# Side-chain swaps in a nanobody against a cyanobacterial 4'-phosphopantetheinyl transferase

The nanobody covers a surface of helices and loops, mixing hydrophobic and charged side chains, on a 4'-phosphopantetheinyl transferase superfamily protein from Cyanophyceae. All structures and binding effects described here are computed, and none is measured in a laboratory.

Target sequence: MFQDSVARTKIKGVGVDIASISRIAQLIKNYDRETLTTVFTAGELDYCSSASDLELAYTLCFAIKESVGKALATGLVDIDWHEIEAELNNDRPKICLHGKAHVREQKLGIKKWLVNWWEWECYVLVHVLAV

Starting nanobody: QVQLVESGGGLVQAGGSLRLSCAASERTISYYIVGWFRQAPGKEREFVAAINWVSGYTDYADSVKGRFTISRDNNKNTISLQMNSLKPEDTAVYYCAAALLGSAFSDEKKVEHWGQGTQVTVSS

Folding the sequences together gives this model.
């Protein structure tokens, strides 16, 4: 009975990541904004740089990107990281894929992303489901 | 300006192990994705393994998963590739490589810095 309910919802991928807020804070401090665009989209940079807790916002974006990469089953080596976009202006983050990441999403039959995240001590934990 | 120097290559029998090292000349390498490519005679250079220096997360080509392990040493600005259960098809020149964090590392066009390569030969 429980197995039948799970079988109706086909999960195409799962990704979990834990990111250190202090390490991401050092990343954004040590790189100029042009270099940060290798990781973050312009929209992410605009949102995170104006957030009340900007270090947390950047860390969440970073952890989402790593989690999505794991759910795509290629890590992040086959796509550019800015192709994974996190929109943080909602109650829950929304994920939008572009370029080669979007092509991979389509090949895997992924229709949407479910994102949960927590701040835990000095870390951000992210869990994503591709469905 | 970043220079990458490989070491640890050599001749080994099938089933054996080797450990490659790559030393970076600049501490800024710690903000890169760094790893290894290899090129067998007559074949295209192919991705082997990468490590995201910031997060420590690793990824591998399917052909080496479970046999190779990439690791980093922050104090020495080095990465290592432990290669176990070596097969004759692992014979290649192995190149250390670095790309800016966020780059699709398996695309060699994204690599900004290459080492000179070290030969690994696995005899049957």
């Amino acid at each position: 009975m429980f197995q039948d309910s799970v079988a109706r919802t086909k999960i195409k991928g799962v990704g979990v990541d834990i990111a250190s807020i202090s390490r991401i804070a050092q990343l954004i401090k040590n790189y100029d904004r042009e270099t940060l665009t290798t990781v973050f989209t312009a929209g992410e940079l605009d949102y995170c740089s104006s957030a009340s807790d900007l270090e947390l916002a950047y860390t969440l974006c970073f952890a989402i990107k790593e989690s999505v990469g794991k759910a795509l089953a290629t890590g992040l080596v086959d796509i550019d990281w800015h192709e994974i976009e996190a929109e943080l202006n909602n109650d829950r983050p929304k994920i939008c894929l572009h370029g080669k990441a979007h092509v991979r999403e389509q090949k895997l039959g992924i229709k949407k992303w479910l994102v949960n995240w927590w701040e835990w001590e000095c870390y951000v934990l992210v869990h994503v489901l591709a469905v | 300006q970043v220079q990458l120097v490989e070491s640890g290559g050599g001749l080994v029998q099938a089933g054996g192990s080797l450990r490659l090292s790559c030393a970076a000349s600049e501490r800024t390498i710690s903000y890169y994705i760094v790893g290894w490519f290899r090129q067998a005679p007559g074949k295209e250079r192919e991705f082997v393994a990468a490590i995201n220096w910031v997060s420590g997360y690793t990824d591998y080509a399917d052909s080496v998963k479970g046999r190779f392990t990439i690791s980093r040493d922050n104090n020495k600005n080095t990465i290592s590739l432990q290669m176990n259960s070596l097969k004759p098809e692992d014979t290649a020149v192995y190149y250390c490589a670095a790309a800016l964090l966020g780059s699709a590392f398996s695309d060699e066009k994204k690599v900004e810095h290459w080492g000179q390569g070290t030969q690994v030969t696995v005899s049957s």

Numbering is sequential along each chain. Each step modifies the parent sequence, meaning the best design so far, and is compared with it.

## 1. Binder positions 54 and 103

With leucine in place of Val54 in CDR2 and arginine in place of Ser103 in CDR3, the nanobody is predicted to bind more tightly. Valine touches the target's Phe62, while the longer leucine also reaches Arg23 and Leu27. Residue 103 only grazes the target in either form. Fuller hydrophobic packing at 54 is the likelier explanation, and both swaps are carried forward.

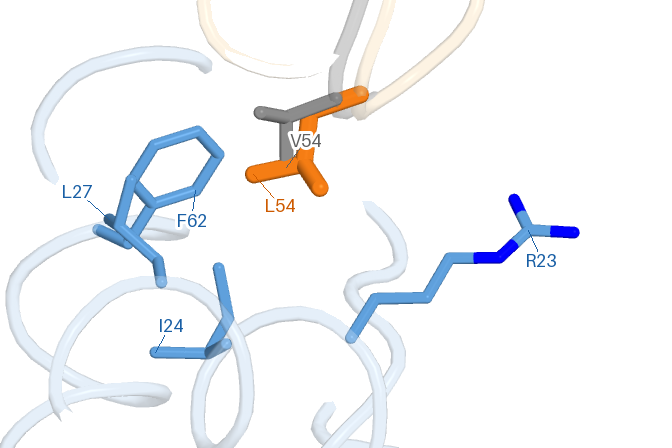
Leucine in place of Val54 near target Arg23, Leu27 and Phe62, with the old side chain gray, the new one orange and target residues blue. Only one of the repeated predictions is pictured each time, with dashes for its possible hydrogen bonds; only those that persist from model to model count as bonds in the text.

## 2. Binder positions 57 and 104

Glutamine in place of Tyr57 and leucine in place of Ala104 give a design predicted to bind much more weakly, with no reliable placement on the target. In the parent sequence, Tyr57 lies against target Lys70, and Ala104 fits against Asp78 and Ile79 while its backbone hydrogen-bonds to Asp80. Losing the ring or crowding the alanine's site could be responsible. Neither swap is kept.

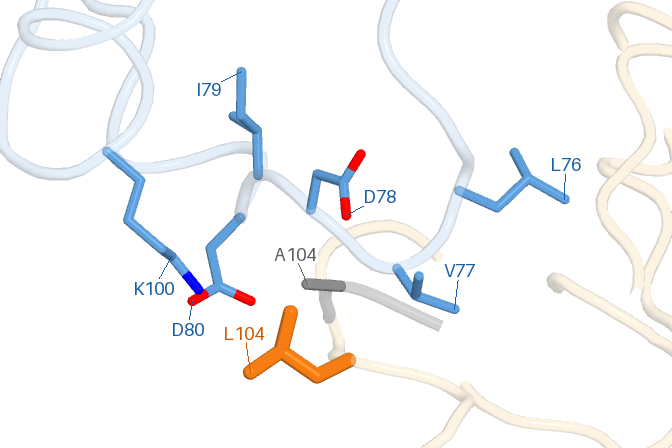
Leucine in place of Ala104, with target Asp78, Ile79 and Asp80.

## 3. Binder positions 54 and 102

Isoleucine in place of Leu54, together with phenylalanine in place of Gly102, is predicted to make the nanobody bind far more weakly. Its position becomes uncertain, and the pair is dropped. Gly102 ordinarily forms a main-chain hydrogen bond with target Trp81, an approach that may leave no room for a ring. Isoleucine's different branching could also matter.

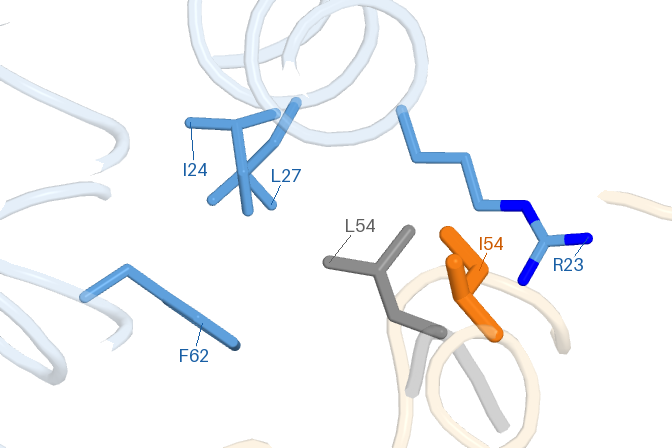
Isoleucine in place of Leu54 near target Arg23, Leu27 and Phe62, with the variant overlaid on the earlier pose.

## 4. Binder positions 57 and 102

This variant carries tryptophan in place of Tyr57 and proline in place of Gly102, and is predicted to bind more weakly. Tryptophan spreads beyond target Lys70 to residues including Glu66, Thr74 and Leu76. Proline, which has no backbone NH, rests on target Trp81 without glycine's hydrogen bond. The nanobody shifts, and its Tyr31 leaves the target's Leu27 and Tyr31. The added packing apparently fails to compensate, so the parent sequence stands.

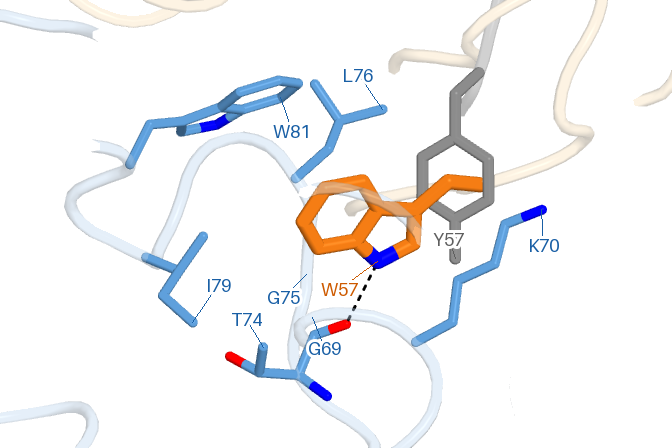
Tryptophan in place of Tyr57, with target Lys70, Thr74, Leu76 and Trp81.

## 5. Binder positions 33 and 54

The nanobody is predicted to bind more weakly with lysine in place of Ile33 in CDR1 and valine in place of Leu54. Ile33 has no steady contact, and lysine merely brushes target Leu76 and Val77, hydrophobic neighbours ill suited to a charge. Valine loses target Phe62, and the binder's Leu101 trades its backbone hydrogen bond to Thr38 for one to Trp81. Either swap may contribute, and both are discarded.

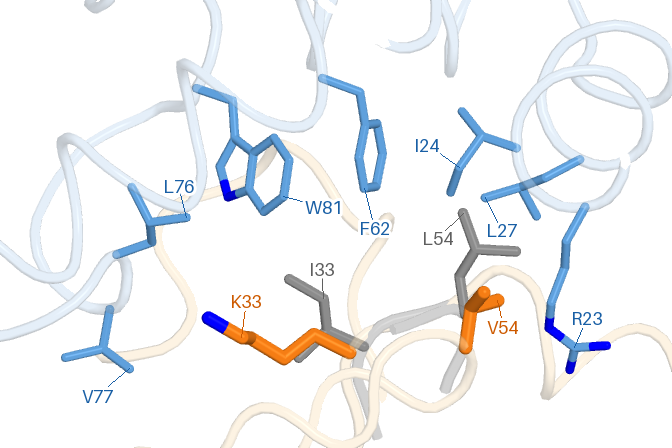
Lysine in place of Ile33 and valine in place of Leu54, with target Leu27, Phe62, Leu76 and Val77.

## 6. Binder positions 101 and 104

Given phenylalanine in place of Leu101 and serine in place of Ala104, the design is predicted to bind much more weakly and finds no dependable pose. Leu101 normally sits among target Val39, Phe62 and Trp81, where a rigid ring may not fit. Serine also adds polarity beside target Ile79. The parent sequence is retained.

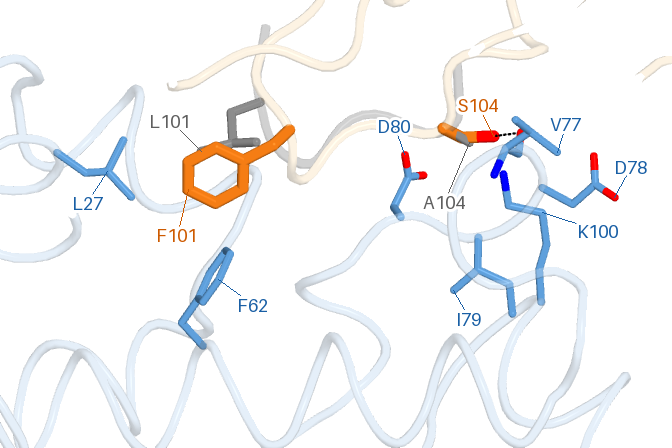
Phenylalanine in place of Leu101 and serine in place of Ala104, with target Leu27, Phe62, Ile79 and Asp80.

## 7. Binder position 31

Glycine in place of the binder's Tyr31 leaves predicted binding essentially unchanged. Ring packing against the target's Leu27 and Tyr31 gives way to a backbone hydrogen bond with the latter, and binder Arg103 settles against Thr38. The ring seems dispensable in this parent sequence, but the swap brings no gain and is not adopted.

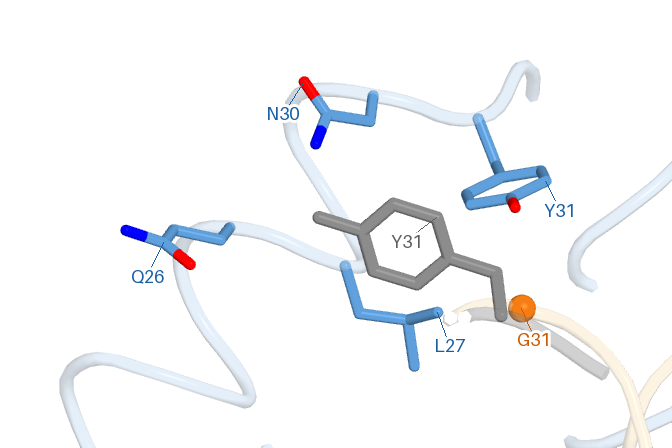
Glycine in place of binder Tyr31, with target Leu27, Asn30 and Tyr31.

## 8. Binder positions 29 and 33

Leucine in place of Ile29 and threonine in place of Ile33 yield a nanobody predicted to bind more tightly. Neither CDR1 position touches the target steadily, before or after. Elsewhere, binder Ser30 gains a hydrogen bond to target Tyr31, while binder Phe105 stops packing against Val77. The contacts do not clearly explain the gain, although CDR1 may sit differently. Both swaps join the parent sequence.

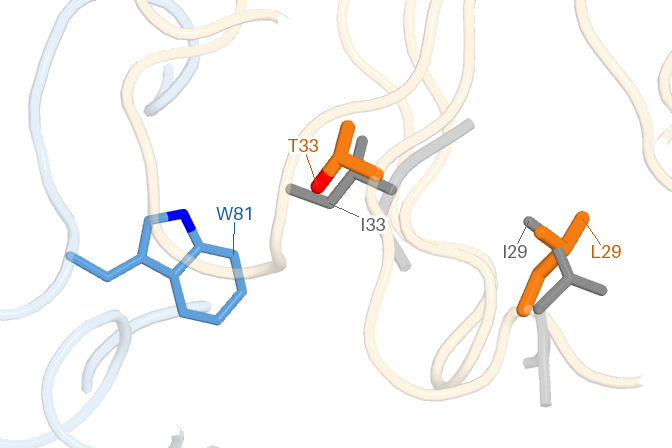
Leucine in place of Ile29 and threonine in place of Ile33, with target Trp81.

## 9. Binder positions 54 and 100

With phenylalanine in place of Leu54 and valine in place of Leu100, the design is predicted to bind about as tightly as before. Phenylalanine keeps target Leu27 and Phe62 and adds Arg23 and Ile24, while valine preserves the contact with Thr38. Binder Tyr31 loses Val39. The site around residue 54 appears to accept a larger hydrophobic group without rewarding it, and the parent sequence stays.

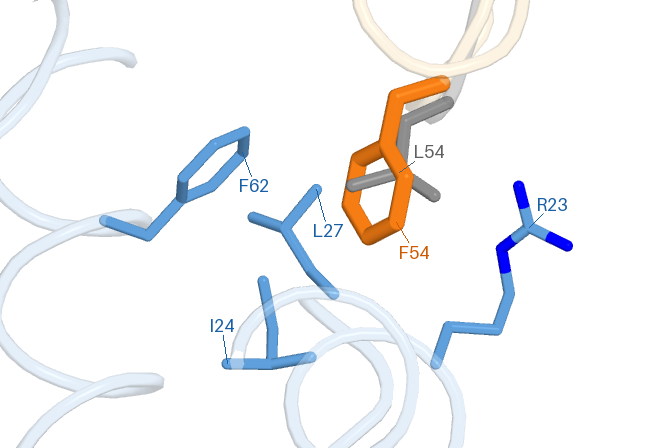
Phenylalanine in place of Leu54, with target Arg23, Ile24, Leu27 and Phe62.

## 10. Binder positions 54 and 57

A design with serine in place of Leu54 and phenylalanine in place of Tyr57 is predicted to bind far more weakly. Residue 54 gives up target Leu27 and Phe62, leaving a backbone hydrogen bond to Arg23. Phenylalanine retains Lys70 and touches Gly75, but loses Glu66 and Leu76. CDR1 also loses its hydrogen bonds to target Tyr31 and Thr35. Reduced hydrophobic packing plausibly contributes, and neither swap is retained.

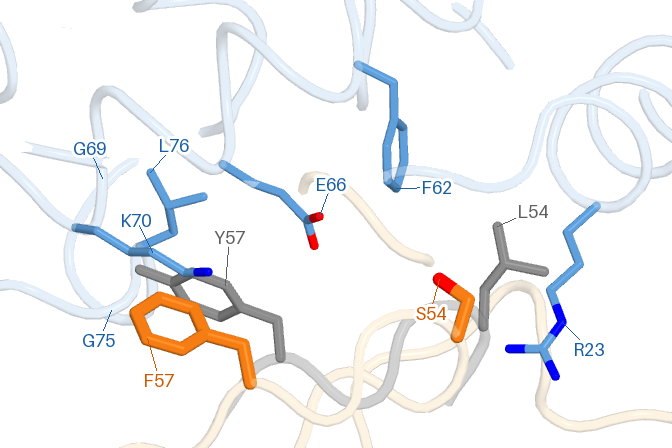
Serine in place of Leu54 and phenylalanine in place of Tyr57, with target Arg23, Phe62, Glu66 and Lys70.

## 11. Binder positions 30 and 31

Aspartate in place of Ser30 and tryptophan in place of the binder's Tyr31 make little difference to predicted binding. A salt bridge to target Arg23 replaces serine's hydrogen bond to target Tyr31. Tryptophan keeps tyrosine's contacts with Thr35, Leu36, Thr38 and Val39, while aspartate takes over the one with Leu27. These look like even exchanges, and the parent sequence remains.

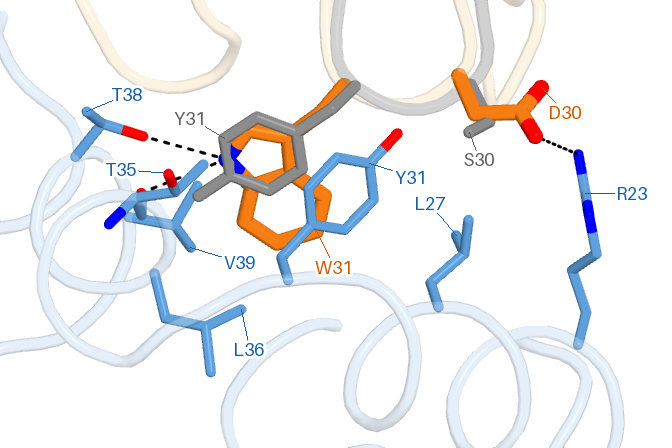
Aspartate in place of Ser30 and tryptophan in place of binder Tyr31, with target Arg23, Leu27, Thr35 and Val39.

## 12. Binder positions 102 and 110

The nanobody is predicted to bind much more weakly with asparagine in place of Gly102 and tyrosine in place of Lys110. No trustworthy complex emerges, and both swaps are abandoned. Tyrosine cannot reproduce lysine's salt bridge to target Asp80, and asparagine may disturb the close backbone approach to Trp81.

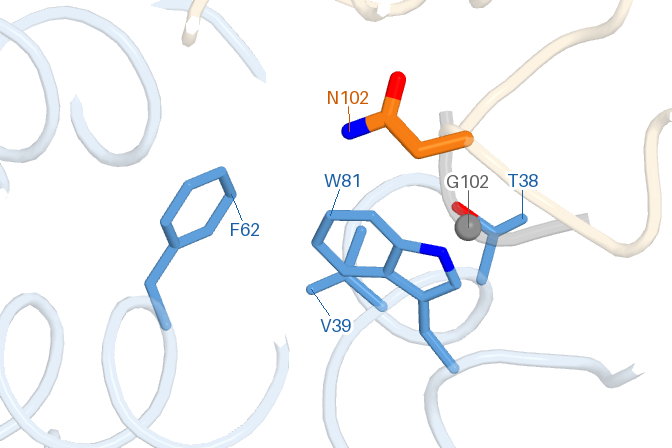
Asparagine in place of Gly102 near target Thr38, Val39 and Trp81, with the variant overlaid on the earlier pose.

## 13. Binder position 52

With valine in place of Asn52 in CDR2, the nanobody is predicted to bind more tightly. Asparagine's hydrogen bond to target Glu66 is exchanged for packing against Trp81. A small hydrophobic group beside that indole ring seems worth more than the polar contact, perhaps because binder Ser55 still hydrogen-bonds to Glu66. This swap is carried forward.

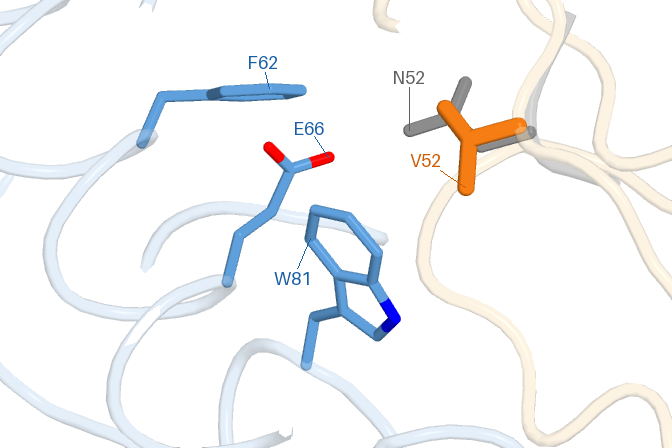
Valine in place of Asn52, with target Phe62, Glu66 and Trp81.

## 14. Binder positions 101 and 106

Arginine in place of Leu101 and alanine in place of Ser106 produce a variant predicted to bind far more weakly, its placement unresolved. Arginine would bring a charge into leucine's hydrophobic site among target Leu27, Val39, Phe62 and Trp81. Alanine lacks the hydroxyl that lets serine hydrogen-bond to Asp78 and the Val77 backbone. Either could be costly, and the parent sequence is kept.

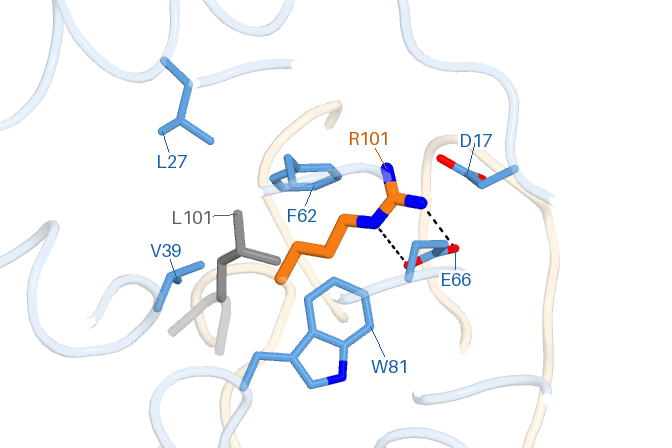
Arginine in place of Leu101, with target Leu27, Val39, Phe62 and Trp81.

## 15. Binder positions 30 and 54

With tyrosine in place of Ser30 and arginine in place of Leu54, the design is predicted to bind much more weakly. Arginine forms salt bridges with target Asp17 and Glu66 but abandons Arg23 and Leu27. Tyrosine leans on Arg23 and forfeits serine's hydrogen bond, while binder Tyr31 separates from the target's Tyr31 and Thr35. The new charge pairs apparently cannot offset these losses, and neither swap is kept.

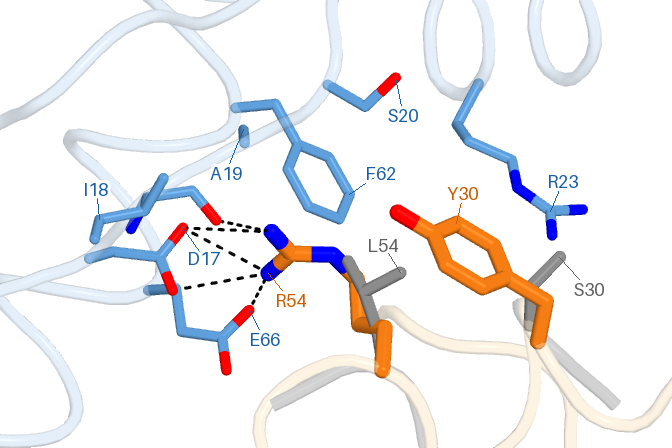
Arginine in place of Leu54 and tyrosine in place of Ser30, with target Asp17, Arg23, Phe62 and Glu66, and the old binder overlaid on the new pose.

## The resulting design

The best design comes from step 13 and differs from the start by Leu29, Thr33, Val52, Leu54 and Arg103. It is predicted to bind far more tightly than the starting nanobody, with a confidently modelled interface.

Final nanobody: QVQLVESGGGLVQAGGSLRLSCAASERTLSYYTVGWFRQAPGKEREFVAAIVWLSGYTDYADSVKGRFTISRDNNKNTISLQMNSLKPEDTAVYYCAAALLGRAFSDEKKVEHWGQGTQVTVSS

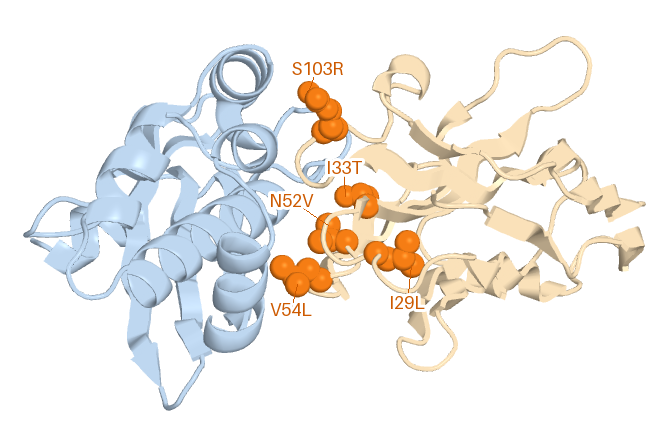
The final complex, with the target pale blue, the binder pale orange and side chains that differ from the start as orange spheres.

## What the predictions favor on this target

The predictions favor hydrophobic cover for the target's Leu27, Val39, Phe62 and Trp81: leucine at binder position 101, leucine or phenylalanine at 54, and valine at 52, the one gain traced to a single swap.

Along the target's loop from Val77 to Trp81, they favor a close CDR3 backbone approach, with glycine at 102, alanine at 104, the hydroxyl of Ser106, and Lys110 opposite Asp80. Binder Tyr57 suits the stretch around Glu66 and Lys70. Positions 30 and 31 appear more tolerant, although glycine at 31 is tried only before the CDR1 swaps of step 8.

Swaps to avoid include serine or arginine at 54, a ring or charge at 101, and replacements of Tyr57, Gly102 or Ala104. Each is tested alongside another swap, so individual blame remains an inference. Extra contacts or salt bridges bring no predicted benefit in these steps when existing packing or backbone hydrogen bonds are lost with them.